Scientist: How does a nanobody grip a surface where greasy helical side chains sit among charged groups and polar backbone? That is the problem at this site on a bacterial GGDEF domain-containing protein.

The target sequence is MAGVHFGFDNFKQLLELNIGISERLDESRSESFTLLYCDFSTVSQEVIKSSLESVLRTSDSIVNSESDYFFVLPYTDKYGAEIVKNMFRDFFARELDSYMVSYPKDGEKPRQLLEELRDTVSTTYQNDLRCLDKFIQYR

The starting nanobody is QVQLQESGGGLVQAGGSLRLSCAASGNISSIRSMGWYRQAPGKEREFVAGIARTYTYYADSVKGRFTISRDNAKNTVYLQMNSLKPEDTAVYYCAAYDQENYKRYWGQGTQVTVSS

Colleague: It has to cover the nonpolar parts without stranding the polar ones. Every structure and binding outcome here is computed, not measured. Numbering runs sequentially along each chain, with no antibody scheme.

In the starting model, which is our first lead, the nanobody's framework residues Tyr37 and Phe47 meet the target's Asp90. CDR2 lies against the target's Phe91, while CDR3 reaches its Val55 to Arg57 stretch and the helix carrying Met87.

Scientist: Is the Tyr102Phe variant worse at binding than the current lead?

Colleague: Yes, it is predicted to be far worse. In CDR3, Tyr102 rests against the target's Arg57, Thr76, Gly80 and Val84 and hydrogen-bonds to its Asp60. Phenylalanine keeps the ring but lacks the hydroxyl, and no reliable pose emerges. That suggests the ring alone is not enough and Asp60 needs a polar partner.

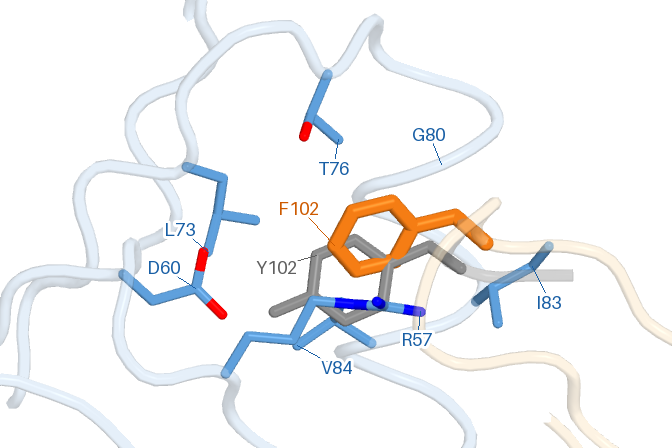
Tyr102Phe near the target's Arg57, Asp60 and Val84, with the old side chain gray, the new one orange and target residues blue. These views use one predicted model apiece and draw its polar contacts as dashes; only those that persist from model to model count as bonds in the text.

Scientist: How does Ser33Lys affect the bound state?

Colleague: It is predicted to be strongly destabilised. Ser33, in CDR1, only grazes the target's Met87, and with lysine the complex cannot be modelled with confidence. A plausible reason is the cost of burying a charge beside a nonpolar side chain.

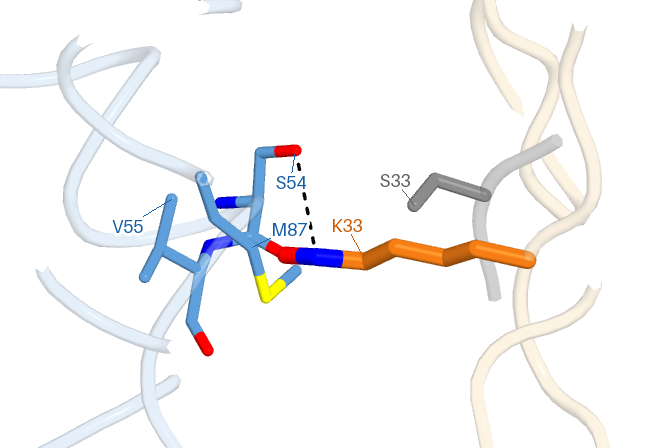
Ser33Lys with the target's Ser54, Val55 and Met87.

Scientist: Characterise the effect of Tyr55Trp on binding.

Colleague: Unfavourable: predicted binding suffers. The nanobody's Tyr55, in CDR2, leans on the target's Ser50 and Phe91. Tryptophan stays against Ser50 and adds a hydrogen bond to it, but leaves Phe91. The new bond apparently does not repay the lost aromatic contact.

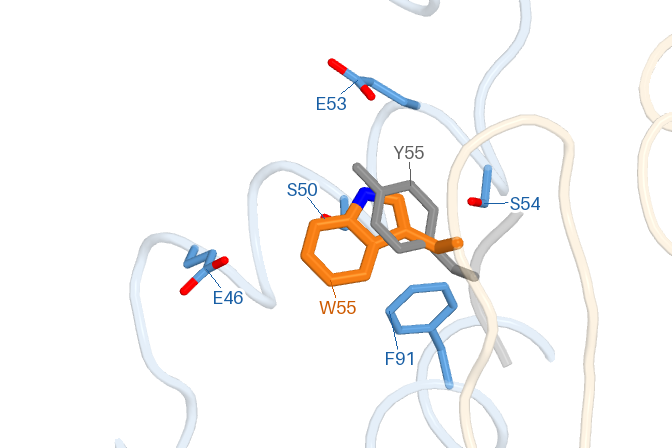
Tyr55Trp with the target's Ser50, Ser54 and Phe91.

Scientist: What happens to binding in the Tyr57Ser variant?

Colleague: It goes up in the prediction, making this the current lead. In CDR2, the nanobody's Tyr57 lies on the target's Asp90 and Phe91, whereas serine hydrogen-bonds to their backbone. A short side chain may let the loop settle closer.

Other contacts shift too. The nanobody's Tyr55 trades the target's Ser50 for Val47, and its Tyr97 leaves Ile83. Its Gln99 moves a hydrogen bond from the target's Val55 backbone to that of Glu53 and now touches Ser54.

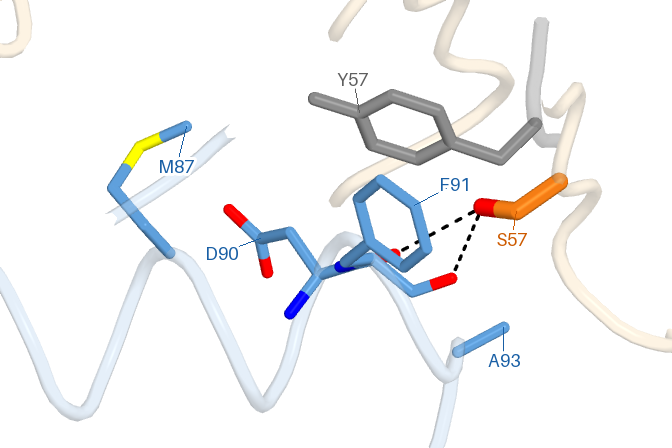
Tyr57Ser with the target's Asp90, Phe91 and Ala93.

Scientist: Is binding preserved in the Ser57Lys variant?

Colleague: No, it is predicted to fall sharply. In place of serine's hydrogen bonds to the target's Asp90 and Phe91 backbone, lysine yields no trustworthy pose. A positive charge near Asp90 sounds attractive, but the side chain is probably too long for this spot.

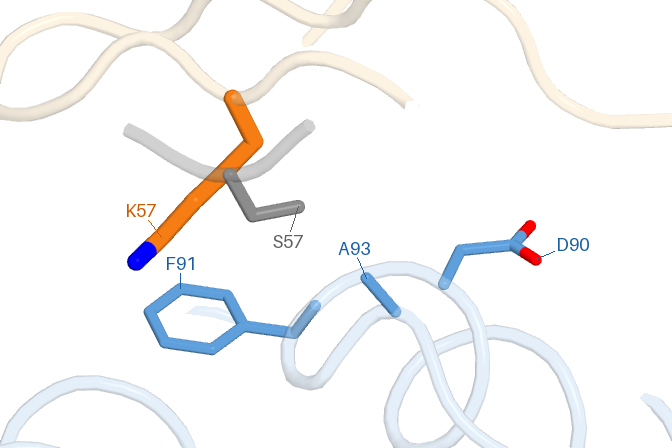
Ser57Lys with the target's Asp90, Phe91 and Ala93.

Scientist: Can the Tyr58Ser variant out-bind the current lead?

Colleague: No, the prediction is roughly a tie, so Tyr58 stays. Either side chain at this CDR2 position only brushes the target's Ala93, so the ring seems to have little to contribute.

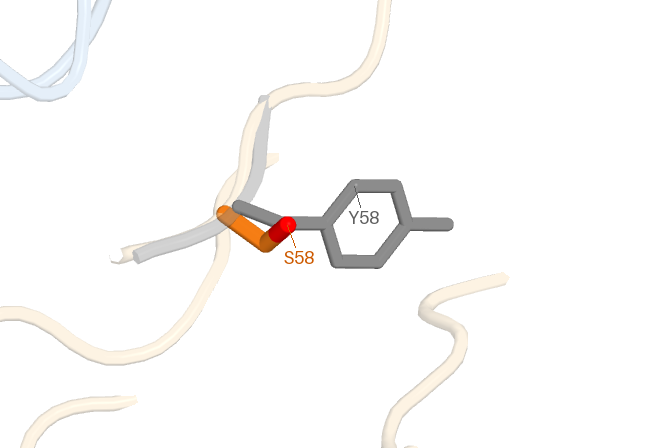
Tyr58Ser, with no target residue close enough to be drawn.

Scientist: Does the Ser33Leu variant bind worse than the current lead?

Colleague: No, it is predicted to be far better, and it becomes the current lead. Serine scarcely reaches the target's Ser54 and Met87, while leucine nestles against Met87 and Phe91. It likely fills a hydrophobic gap without the charge that lysine brought. The nanobody's Ala52 also meets Phe91, and its Glu100 gains a hydrogen bond to the target's Thr58 backbone.

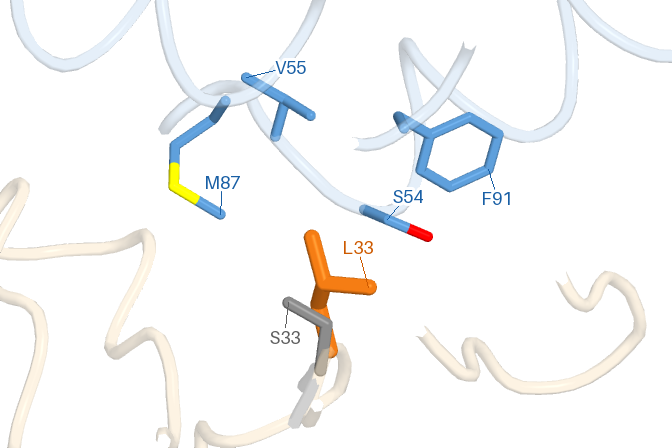
Ser33Leu with the target's Val55, Met87 and Phe91.

Scientist: How would you describe the impact of Leu33Tyr on the bound state?

Colleague: Its computed stability is about the same, and we keep leucine. Tyrosine covers the same target residues, Met87 and Phe91. The patch appears to accept either an aliphatic or an aromatic surface, with no reward for extra bulk.

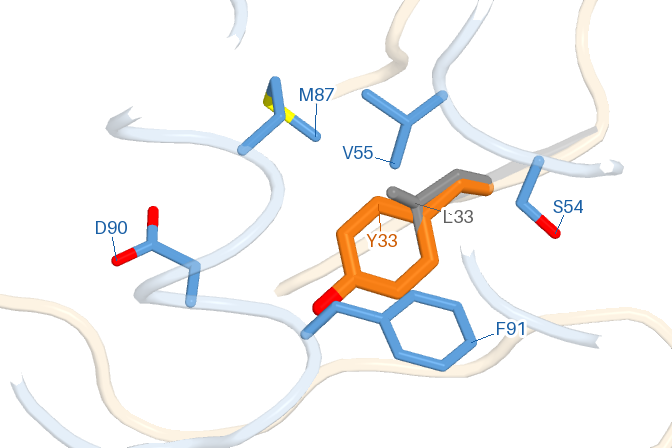
Leu33Tyr with the target's Met87, Asp90 and Phe91.

Scientist: What is the effect of Arg32Trp?

Colleague: Unfavourable: modelled binding weakens. Arg32, in CDR1, makes only glancing contact with the target's Met1 and Glu53. Tryptophan finds no lasting contact, and the nanobody's Tyr102 slips off the target's Gly80. Arginine may offer some attraction to Glu53, but such faint contacts do not fully explain the result.

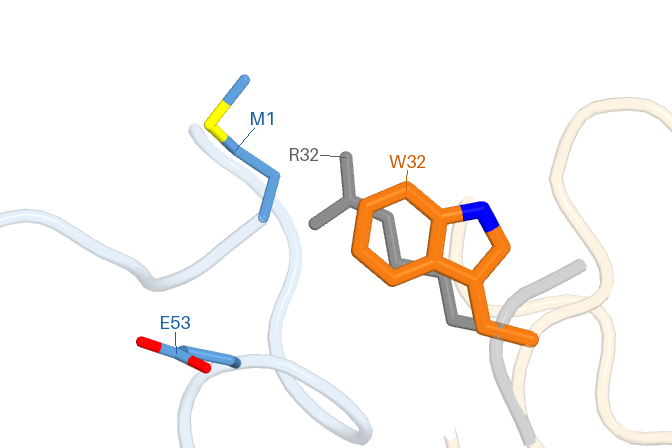
Arg32Trp with the target's Met1 and Glu53.

Scientist: What happens to binding with Arg104Gln?

Colleague: It is expected to rise, and this variant takes over as the current lead. Arg104, in CDR3, touches the target's Met87 and forms a salt bridge with Asp90. Glutamine keeps the Met87 contact and gives up the bridge, while the nanobody's Arg32 gains a hydrogen bond to the target's Glu53 backbone.

Salt bridges cost desolvation, so this one may be worth little. The starting model also puts Arg104 near the target's Arg89, so relief of repulsion is possible, though unproven.

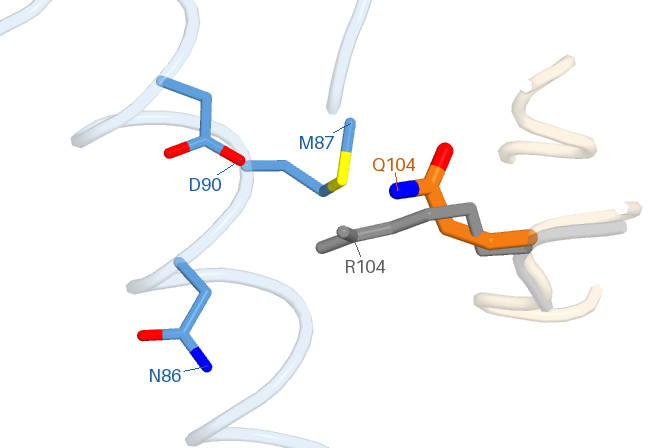
Arg104Gln with the target's Asn86, Met87 and Asp90.

Scientist: Is binding preserved with the reversion Ser57Tyr?

Colleague: No, predicted binding is reduced. The ring lies on the target's Asp90 and Phe91 again, replacing serine's hydrogen bonds to their backbone. The nanobody's Leu33 and Gln104 both lose the target's Met87, and its Ala52 loses Phe91. This supports the idea that bulk here holds neighbouring residues off the surface.

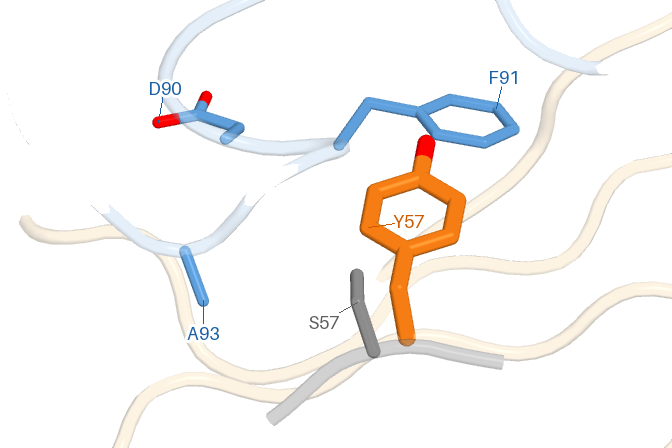
Ser57Tyr with the target's Asp90, Phe91 and Ala93.

Scientist: Can the Thr54Glu variant beat the current lead?

Colleague: No, they come out about level in the prediction, so threonine stays. Thr54, in CDR2, just skims the target's Ser50, and glutamate has no stable partner, presumably facing solvent. The nanobody's Tyr55 gains a hydrogen bond to the target's Phe91 backbone, with no evident net benefit.

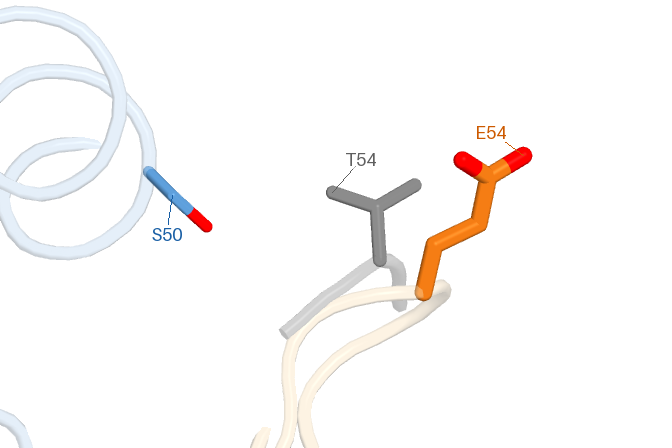
Thr54Glu with the target's Ser50.

Scientist: Is the Gln99Ser variant a weaker binder than the current lead?

Colleague: No, it is predicted to be about equivalent, and the lead is unchanged. Gln99, in CDR3, hydrogen-bonds to the backbone of the target's Glu53 and Leu56 and rests on Ser54. Serine makes only light contact along that stretch. New hydrogen bonds may compensate, from the nanobody's Arg32 to the target's Met1 backbone and from its Glu100 to the target's Thr58.

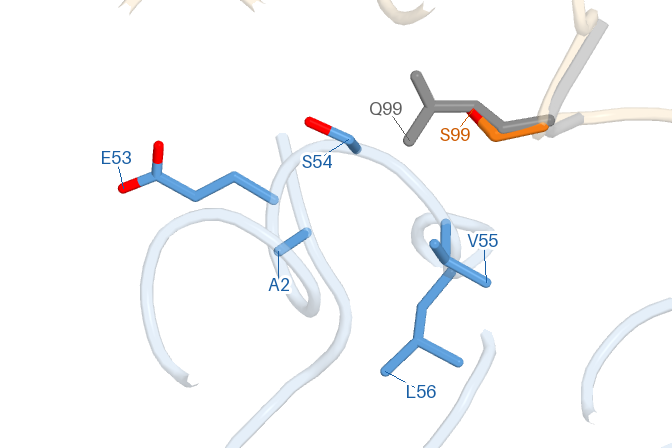
Gln99Ser with the target's Glu53, Ser54, Val55 and Leu56.

Scientist: What does Tyr102Lys do to the bound state?

Colleague: The prediction has it severely destabilised. In the current lead, Tyr102 hydrogen-bonds to both Arg57 and Asp60 of the target and fits against Arg57, Thr76, Gly80 and Val84. Lysine gives no dependable pose. It could in principle pair with Asp60, but it lacks a flat ring and would bring positive charge close to Arg57.

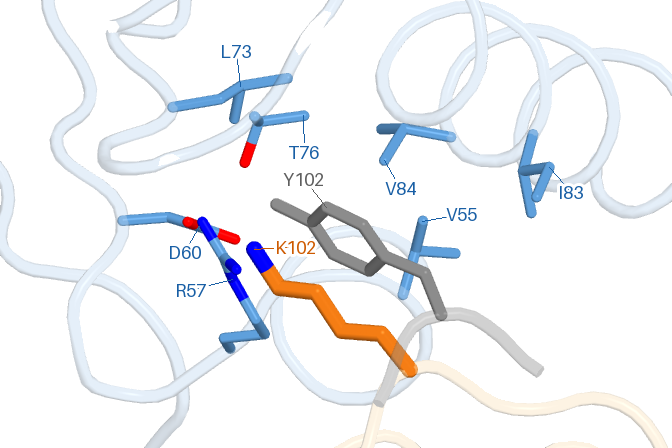
Tyr102Lys laid onto the current lead's pose, with the target's Arg57, Asp60 and Val84.

Scientist: Characterise the effect of Leu33Asn.

Colleague: Unfavourable: computed binding drops. Asparagine still touches the target's Met87 but loses Phe91. It is close to leucine in size, so its polar amide is the likely mismatch with this greasy patch.

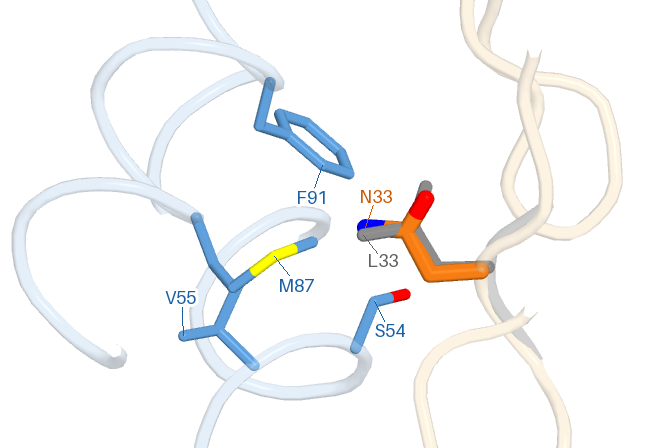
Leu33Asn with the target's Val55, Met87 and Phe91.

Scientist: What happens to binding in the Tyr102Ser variant?

Colleague: It goes down steeply in the prediction. Serine loses tyrosine's hydrogen bonds and close packing, and merely grazes the target's Arg57, Ile83 and Val84. The nanobody's Glu100 also loses its bond to the target's Thr58 backbone. A hydroxyl seems to be of little use without a ring to carry it within reach of Asp60.

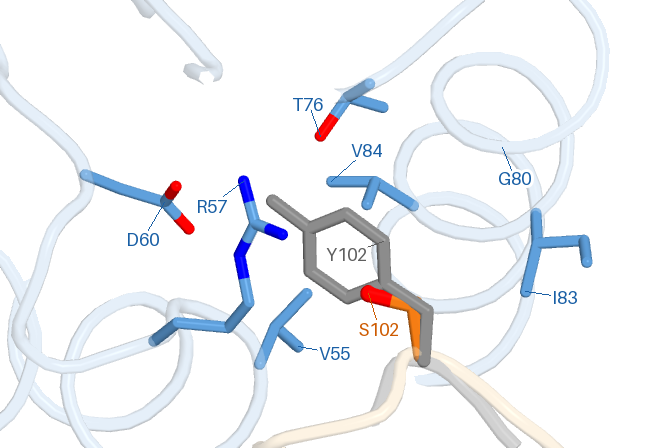
Tyr102Ser with the target's Arg57, Asp60, Ile83 and Val84.

Scientist: Is binding preserved in the Tyr102His variant?

Colleague: No, it is predicted to be reduced. Histidine keeps the hydrogen bonds to the target's Arg57 and Asp60 and still lies against Arg57 and Val84, but it misses Thr76 and Gly80. The nanobody's Glu100 loses its packing on Arg57 and its bond to the Thr58 backbone, although Gln99 gains contact with the target's Leu56. A polar ring appears to do part of tyrosine's job, which fits a milder loss than with phenylalanine, lysine or serine.

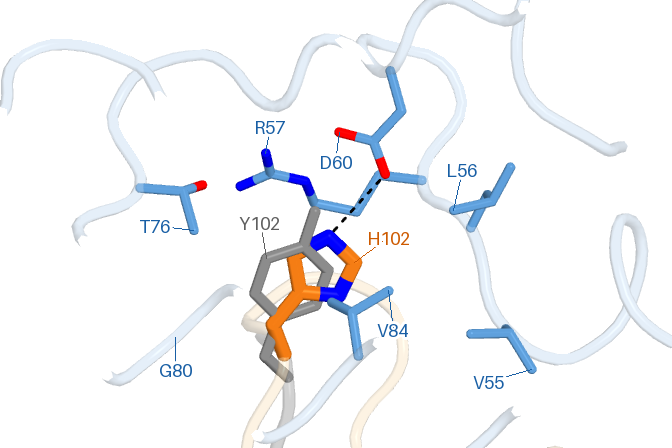
Tyr102His with the target's Arg57, Asp60, Thr76, Gly80 and Val84.

Scientist: Which design comes out best overall?

Colleague: Ser33Leu+Tyr57Ser+Arg104Gln, which has a confidently modelled interface and is predicted to bind far better than the starting nanobody.

Its sequence is QVQLQESGGGLVQAGGSLRLSCAASGNISSIRLMGWYRQAPGKEREFVAGIARTYTSYADSVKGRFTISRDNAKNTVYLQMNSLKPEDTAVYYCAAYDQENYKQYWGQGTQVTVSS

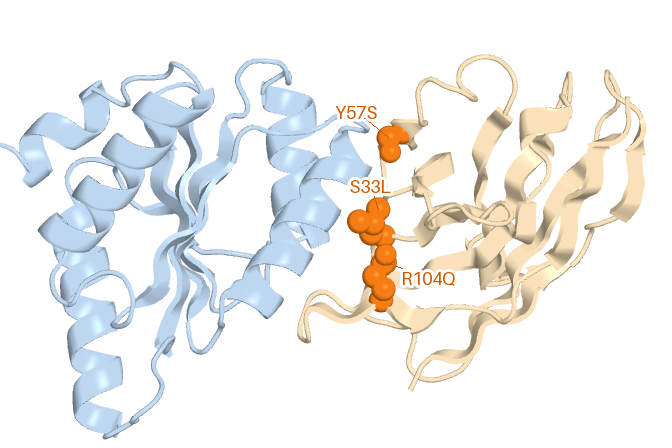
The whole final complex, with the target pale blue, the nanobody pale orange and the side chains that differ from the start as orange spheres.

Scientist: So what does this target want from a binder?

Colleague: The predictions favour tyrosine at nanobody position 102, combining a ring that packs with a hydroxyl that reaches the target's Arg57 and Asp60. At the binder's position 33, they favour a sizeable hydrophobic surface, leucine or tyrosine, over the target's Met87 and Phe91. At its position 57 they prefer a small serine that bonds to target backbone, and at 104 neutral glutamine over arginine.

The nanobody's Tyr55 and Arg32 each fare better than tryptophan, while its positions 54, 58 and 99 tolerate the one substitution tried at each. Its Tyr37 and Phe47 on the target's Asp90, Tyr97 on Val55 and Met87, and Glu100 on Arg57 and Thr58 also carry the modelled interface, though none is tested by mutation.

The predictions argue against lysine or asparagine at binder position 33, long or bulky side chains at 57, and giving up either the ring or its polar tip at 102.